Client: The target is a sterol-binding protein from Chloroflexota.

Target sequence: MAEKAANLQEAFEMMAARFNPNAAKGVNAIFQFELSGDDGGKYWIKIADQQMEAHEGEHESPTLTIIATAENYLKLVNGEIAPMTAFMQGKLRVKGNMGEAMKLQSIFGL

Starting minibinder: MSRRERKEYALRKIISFGKKIIAVSERIEELEEELKKGDKKVKDQIEDLTELLKYAIREHKKYIEKYKNA

In silico complex, binder last:
Amino acid sequence: MAEKAANLQEAFEMMAARFNPNAAKGVNAIFQFELSGDDGGKYWIKIADQQMEAHEGEHESPTLTIIATAENYLKLVNGEIAPMTAFMQGKLRVKGNMGEAMKLQSIFGL
Amino acid sequence: MSRRERKEYALRKIISFGKKIIAVSERIEELEEELKKGDKKVKDQIEDLTELLKYAIREHKKYIEKYKNA
Repeated sequence: MAEKAANLQEAFEMMAARFNPNAAKGVNAIFQFELSGDDGGKYWIKIADQQMEAHEGEHESPTLTIIATAENYLKLVNGEIAPMTAFMQGKLRVKGNMGEAMKLQSIFGL
Repeated sequence: MSRRERKEYALRKIISFGKKIIAVSERIEELEEELKKGDKKVKDQIEDLTELLKYAIREHKKYIEKYKNA
């Protein structure tokens, strides 16, 4: 398993490897990621029944949307920027329920 | 969880969310000054941080009640 993700595909693979089912108890949500930039893309993660699945593309009706550049998202996944710091600097945006977004930290060990 | 463990956990959450409330409030003040100067790009950041502030205040109050009732 790579210690640092070099691209979005590796970043989402690392997220899946870090998934903590215990922290996901009671979570039923679809997290849309909109990651801008040349190497960007759209991805979504469904969490239900203490399980996750990740998909490329845009979900029809996500619970919330996480917005960042692909570069900044890679830094977050690689531990180079703390999520709170990124949020305070405007590098990480959230559309939707902030309480659900905050659960991502414990669910994925960020 | 024992009563001591419940109180300790609640206290740690109270402290954590209190620090978040302070930090987020200070950041919002900074961005509101930038908005006054005509930097409209910070408007979305202020909205995001306001939602985080509301969440942090709710959680802070919740854990105060849990501490009192543990």

Consultant: Every structure and binding outcome here is a computed prediction rather than a measurement.

Client: What happens with the binder swaps K20D and R27Y?

Consultant: On the binder's first helix, K20 rests against target M84, while R27 lies against target M88 and hydrogen-bonds to its backbone. The mutant ranks lower, with no reliable placement on the target. Losing that hydrogen bond may contribute. The starting design remains the incumbent, our best so far.

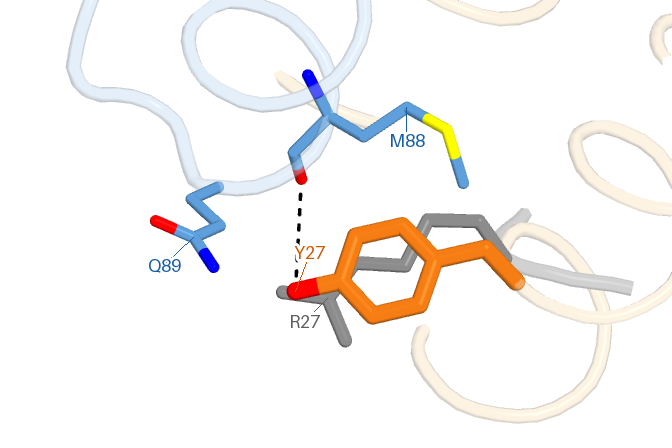
R27Y near target M88 and Q89, with the old side chain gray, the new one orange and target residues blue. Each close-up shows one of several predicted models, with close polar atoms joined by dashes; the text goes by what most predictions agree on, which may be fewer bonds.

Client: What about A23G, E51K and Y55R?

Consultant: A23 grazes target M88. On the second helix, E51 contacts target M98, and Y55 covers target M98, G99 and M102. This mutant ranks far lower, and its binding position is uncertain. Positive charges probably suit those methionines poorly, and glycine may loosen the helix.

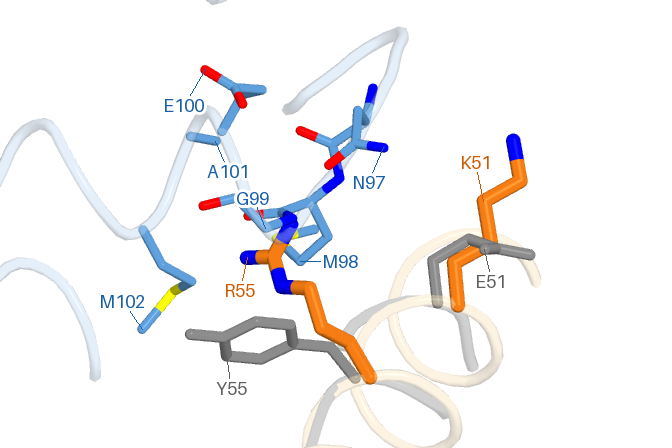
Y55R and E51K overlaid on the earlier pose, near target M98, G99 and M102.

Client: And D48Y with L49R?

Consultant: D48 touches target F87 and forms a salt bridge with target R93, while L49 sits against target F87 and M88. The pair is expected to reduce affinity greatly. No dependable complex emerges, plausibly because it removes the bridge and pushes a charge onto a greasy surface.

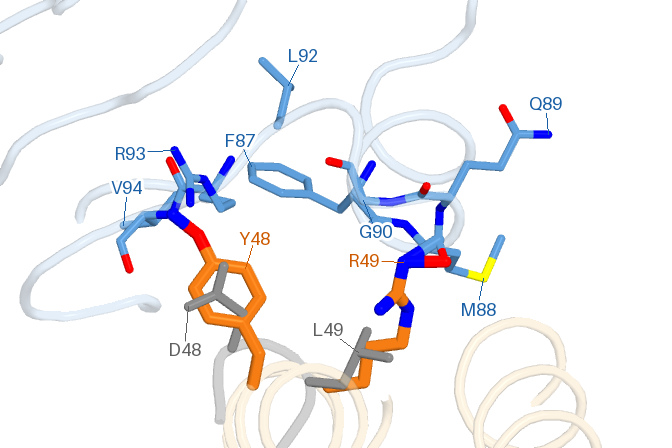
D48Y and L49R beside target F87, M88 and R93.

Client: How do Q45L and L52M fare?

Consultant: Both are on the second helix, where Q45 meets target G90 and L52 nestles among target M84, F87 and M98. The mutant ranks higher and becomes the incumbent. Both new residues keep those partners, though binder E51 loses its contact with M98. Leucine's greasiness or methionine's flexible reach may improve the fit, but neither swap is isolated.

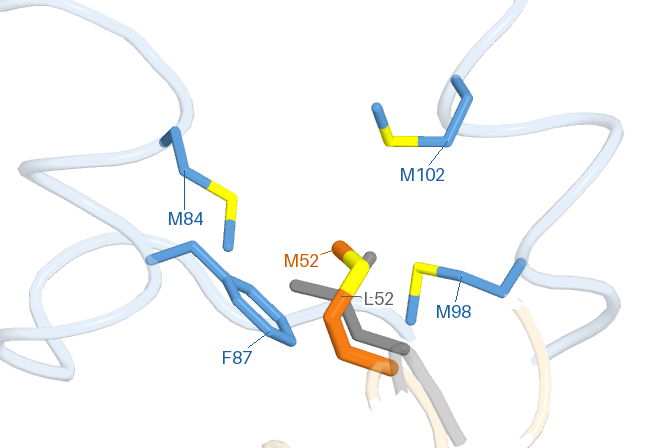
L52M among target M84, F87, M98 and M102.

Client: From there, what do L45F and D48P do?

Consultant: L45 contacts target G90, and D48 still touches target F87 and pairs with R93. The result ranks far below the incumbent and has no trustworthy pose. Proline cannot make the salt bridge and probably distorts the second helix.

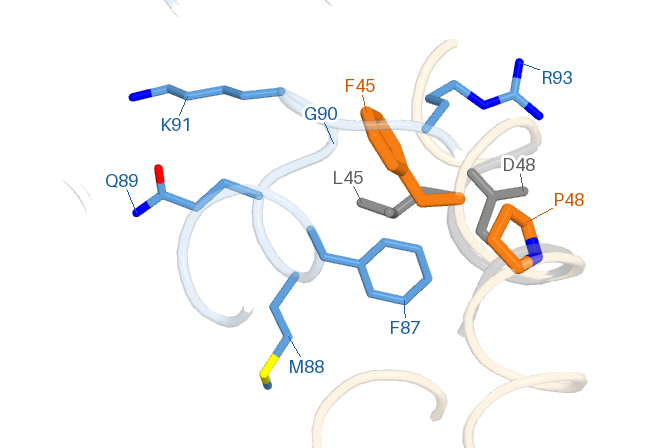
L45F and D48P overlaid on the earlier pose, near target F87, G90 and R93.

Client: Suppose the swaps are D44E and L45N?

Consultant: D44 only brushes target R93, and L45 lies on target G90. The ranking is essentially unchanged, so the incumbent stays. E44 gains a salt bridge with R93 and binder V24 settles against target M88, but N45 merely skims target F87 through G90. The gains and losses may cancel.

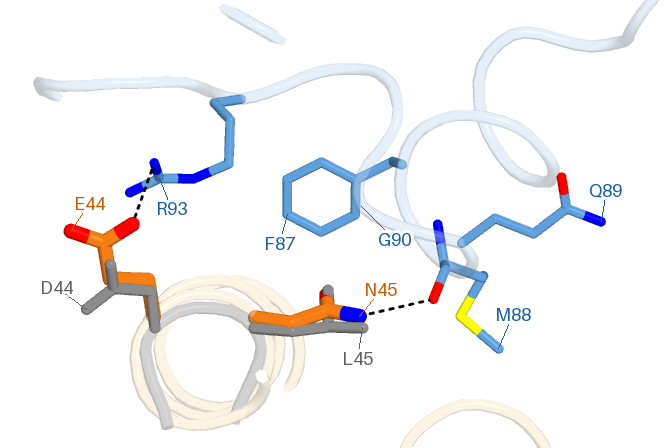
L45N and D44E near target Q89, G90 and R93.

Client: What of F17Y and E29A?

Consultant: Neither of these first-helix residues has a lasting contact with the target. The mutant ranks about level with the incumbent and is not kept. The replacements make no lasting contact either, which likely explains the indifference.

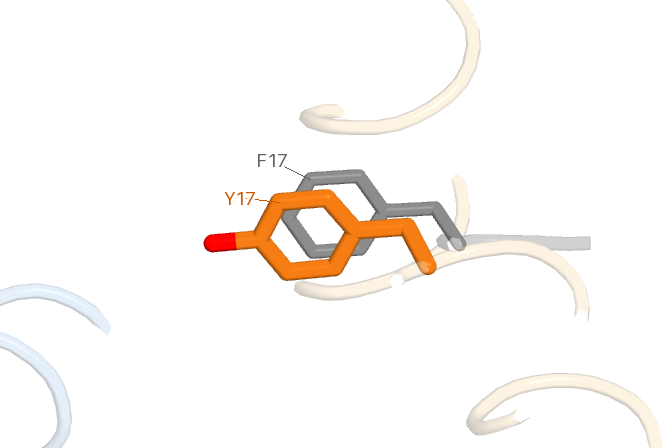
F17Y, with no target residue close enough to be drawn.

Client: How about R27K and L49F?

Consultant: R27 hydrogen-bonds to the backbone of target M88, and L49 presses against target F87 and M88. These swaps are expected to reduce affinity sharply, leaving no convincing bound arrangement. Charge and hydrophobicity are preserved, so shape may matter: lysine lacks arginine's bonding geometry, and phenylalanine could crowd the site.

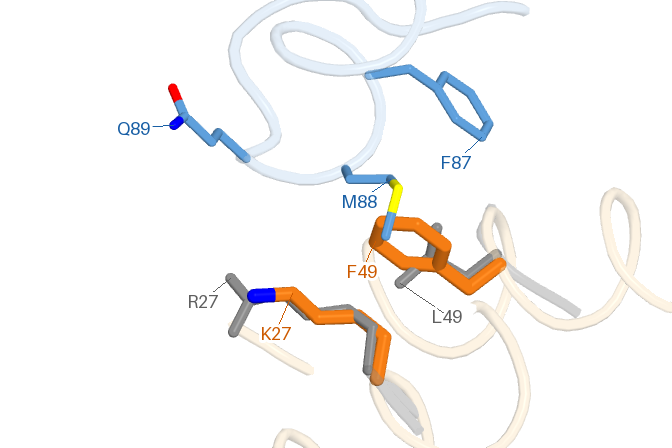
L49F and R27K overlaid on the earlier pose, near target F87, M88 and Q89.

Client: And L45E, D48L and L49K together?

Consultant: L45 meets target G90, D48 engages target F87 and R93, and L49 contacts target F87 and M88. The mutant ranks much lower and cannot be placed with confidence. It inverts the pattern of greasy and charged residues, probably leaving charges against nonpolar surface and R93 without its partner.

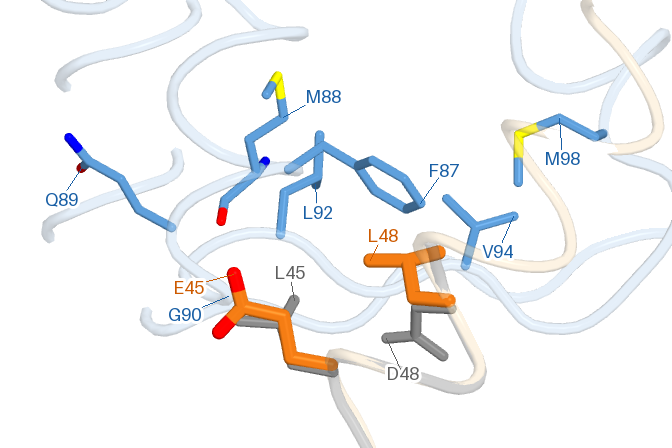
L45E and D48L overlaid on the earlier pose, near target F87, M88 and G90.

Client: What comes of D44E with M52Y?

Consultant: D44 grazes target R93, while M52 sits among target M84, F87 and M98. The pair is expected to enhance affinity, and both swaps enter the incumbent. E44 forms a salt bridge with R93 and Y52 keeps methionine's partners, although binder K20 slips off M84. The ring may fill that hydrophobic patch better, but the bridge could also contribute.

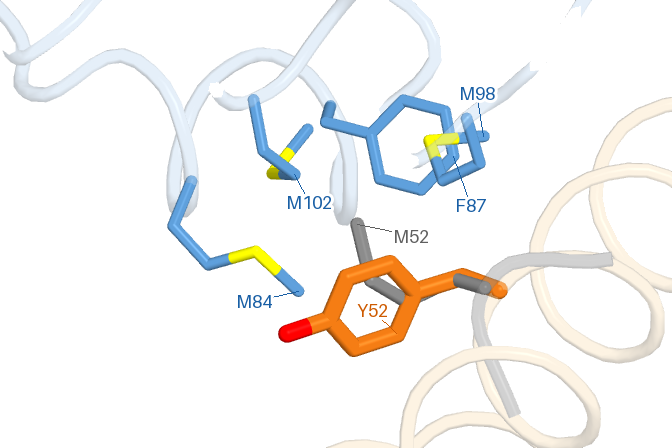
M52Y among target M84, F87, M98 and M102.

Client: Where do V24N, L49Y and Y52E land?

Consultant: V24 lightly touches target M84 and M88, L49 leans on target F87 and M88, and Y52 meets target M84, F87 and M98. This mutant ranks far lower, with no settled pose. All three swaps add polarity facing hydrophobic side chains, and burying glutamate is probably especially costly.

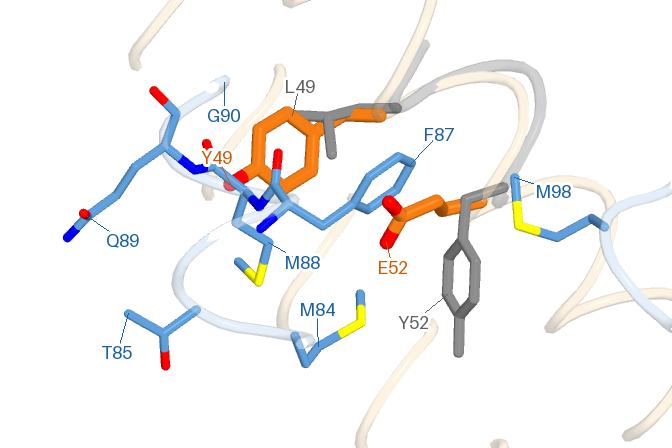
Y52E and L49Y overlaid on the earlier pose, near target M84, F87, M88 and M98.

Client: What about V24L and Y55I?

Consultant: V24 skims target M84 and M88, and Y55 spans target M98, G99 and M102. The mutant ranks lower. L24 now rests on both its methionines, and binder K20, A23 and E51 gain contacts. However, I55 misses G99, binder L45 loses M88, and binder Y52 loses M98. A flat ring at 55 may seat the second helix better than a branched chain does.

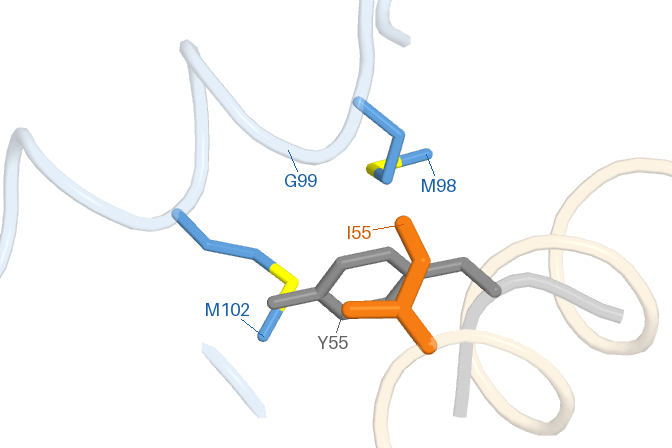
Y55I beside target M98, G99 and M102.

Client: And V24W with L45T?

Consultant: V24 has only glancing contact with target M84 and M88, while L45 in this incumbent lies along target M88, Q89 and G90. The swaps are expected to reduce affinity substantially, and the modelled placement is unreliable. Tryptophan may be too bulky, while threonine offers less greasy surface and favors helices less.

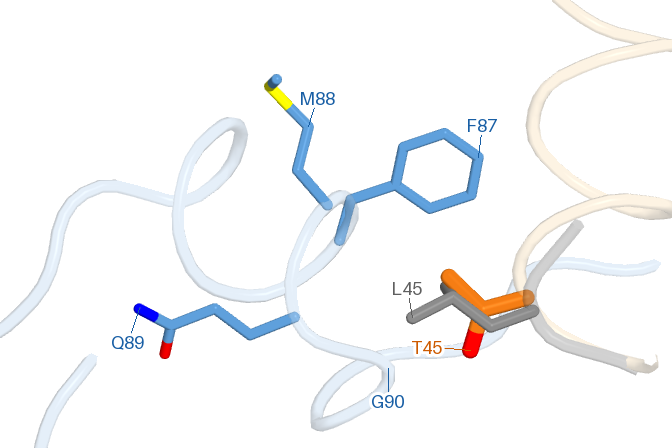
L45T near target M88, Q89 and G90.

Client: How does a mutant with L45Y, L49I and Y52Q do?

Consultant: L45 runs along target M88 through G90, L49 touches target F87 and M88, and Y52 contacts target M84, F87 and M98. It ranks far lower, without a credible binding position. Polar glutamine in the hydrophobic patch is a likely cause, though the altered shapes at 45 and 49 could matter too.

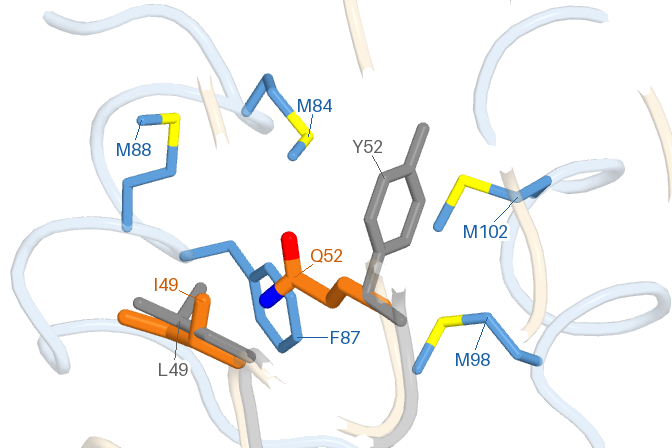
Y52Q and L49I overlaid on the earlier pose, near target M84, F87, M88 and M98.

Client: What happens with E44D, Y52F and Y55F?

Consultant: E44 pairs with target R93, Y52 meets target M84, F87 and M98, and Y55 covers target M98, G99 and M102. The mutant ranks far higher and takes over as incumbent. D44 just brushes R93, while both phenylalanines keep the tyrosines' partners, so contacts alone do not explain the gain. Removing the hydroxyls plausibly spares the cost of burying polar groups among methionines.

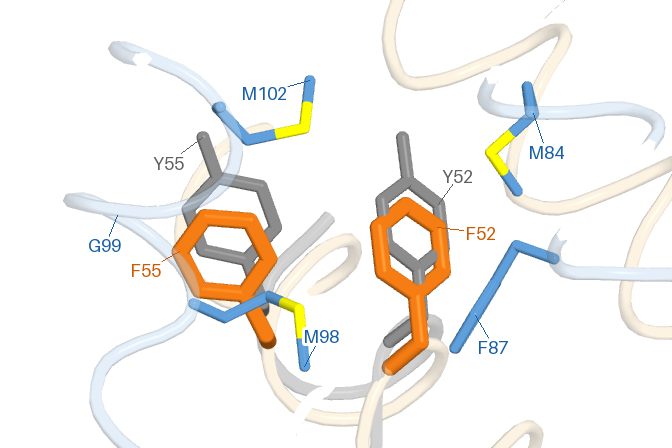
Y52F and Y55F against target M84, F87, M98, G99 and M102.

Client: Suppose K20M comes with F52L?

Consultant: K20 now grazes target M102, and F52 sits against target M84, F87 and M98. The combination is expected to reduce affinity greatly. M20 reaches M84 and L52 keeps the same neighbors. Leucine probably fills the space less completely than the ring, though K20M may share responsibility.

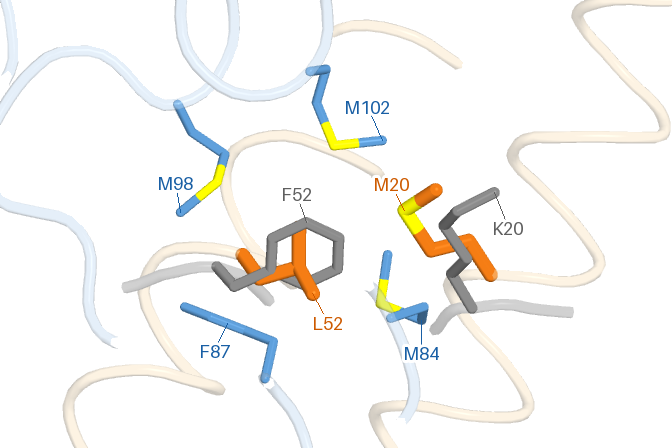
F52L and K20M near target M84, F87, M98 and M102.

Client: What do R27E and D44P do?

Consultant: R27 lies against target M88 and bonds to its backbone, while D44 lightly touches target R93. The mutant ranks lower. E27 still contacts M88 but loses the hydrogen bond, and P44 has no lasting target contact. Binder L45 gains target Q89, and binder D48 loses target F87. The missing bond or proline's strain on the helix could account for the drop.

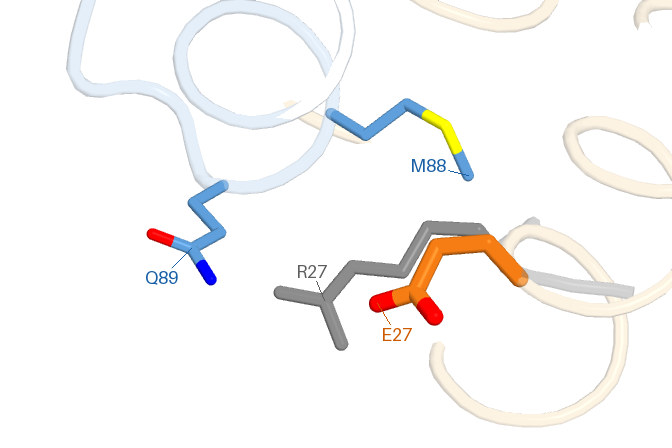
R27E beside target M88 and Q89.

Client: Which design ranks highest overall?

Consultant: The incumbent, whose net swaps are Q45L, L52F and Y55F. It ranks far higher than the start, and its interface is predicted with confidence.

Its sequence: MSRRERKEYALRKIISFGKKIIAVSERIEELEEELKKGDKKVKDLIEDLTEFLKFAIREHKKYIEKYKNA

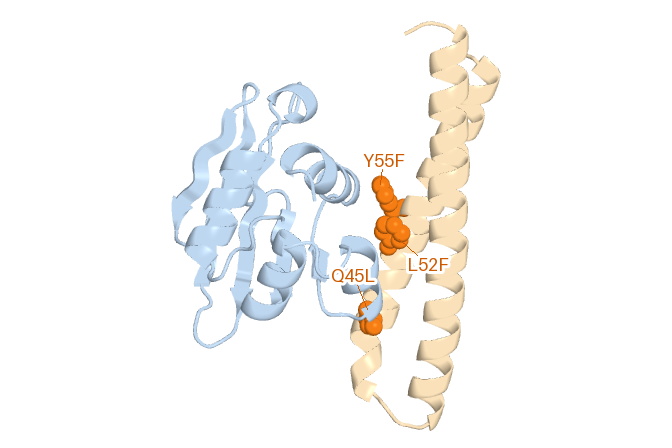
The whole final complex, with the target pale blue, the binder pale orange and side chains that differ from the start as orange spheres.

Client: So what does this target want from a binder?

Consultant: The predictions favor a close-fitting hydrophobic face against the target's methionine-rich helices. On the binder's second helix, that means phenylalanine at 52 for target M84, F87 and M98, and phenylalanine at 55 for target M98, G99 and M102. Leucine at 49 covers target F87 and M88, and leucine at 45 reaches target M88 and the loop residue G90. On the first helix, the small A23 and V24 also rest on M88.

Two polar anchors complete the favored interface: binder R27 hydrogen-bonds to the backbone of target M88, and binder D48 pairs with R93 on a target strand. An extra salt bridge from position 44 appears dispensable.

The predictions disfavor charges at 49, 52 or 55, giving up the rings at 52 and 55, great bulk at 24, and proline in the second helix. Every mutant that replaces R27, D48 or L49 ranks lower, even when the replacement is chemically similar. Because the swaps always come in groups, these preferences for individual positions remain inferences.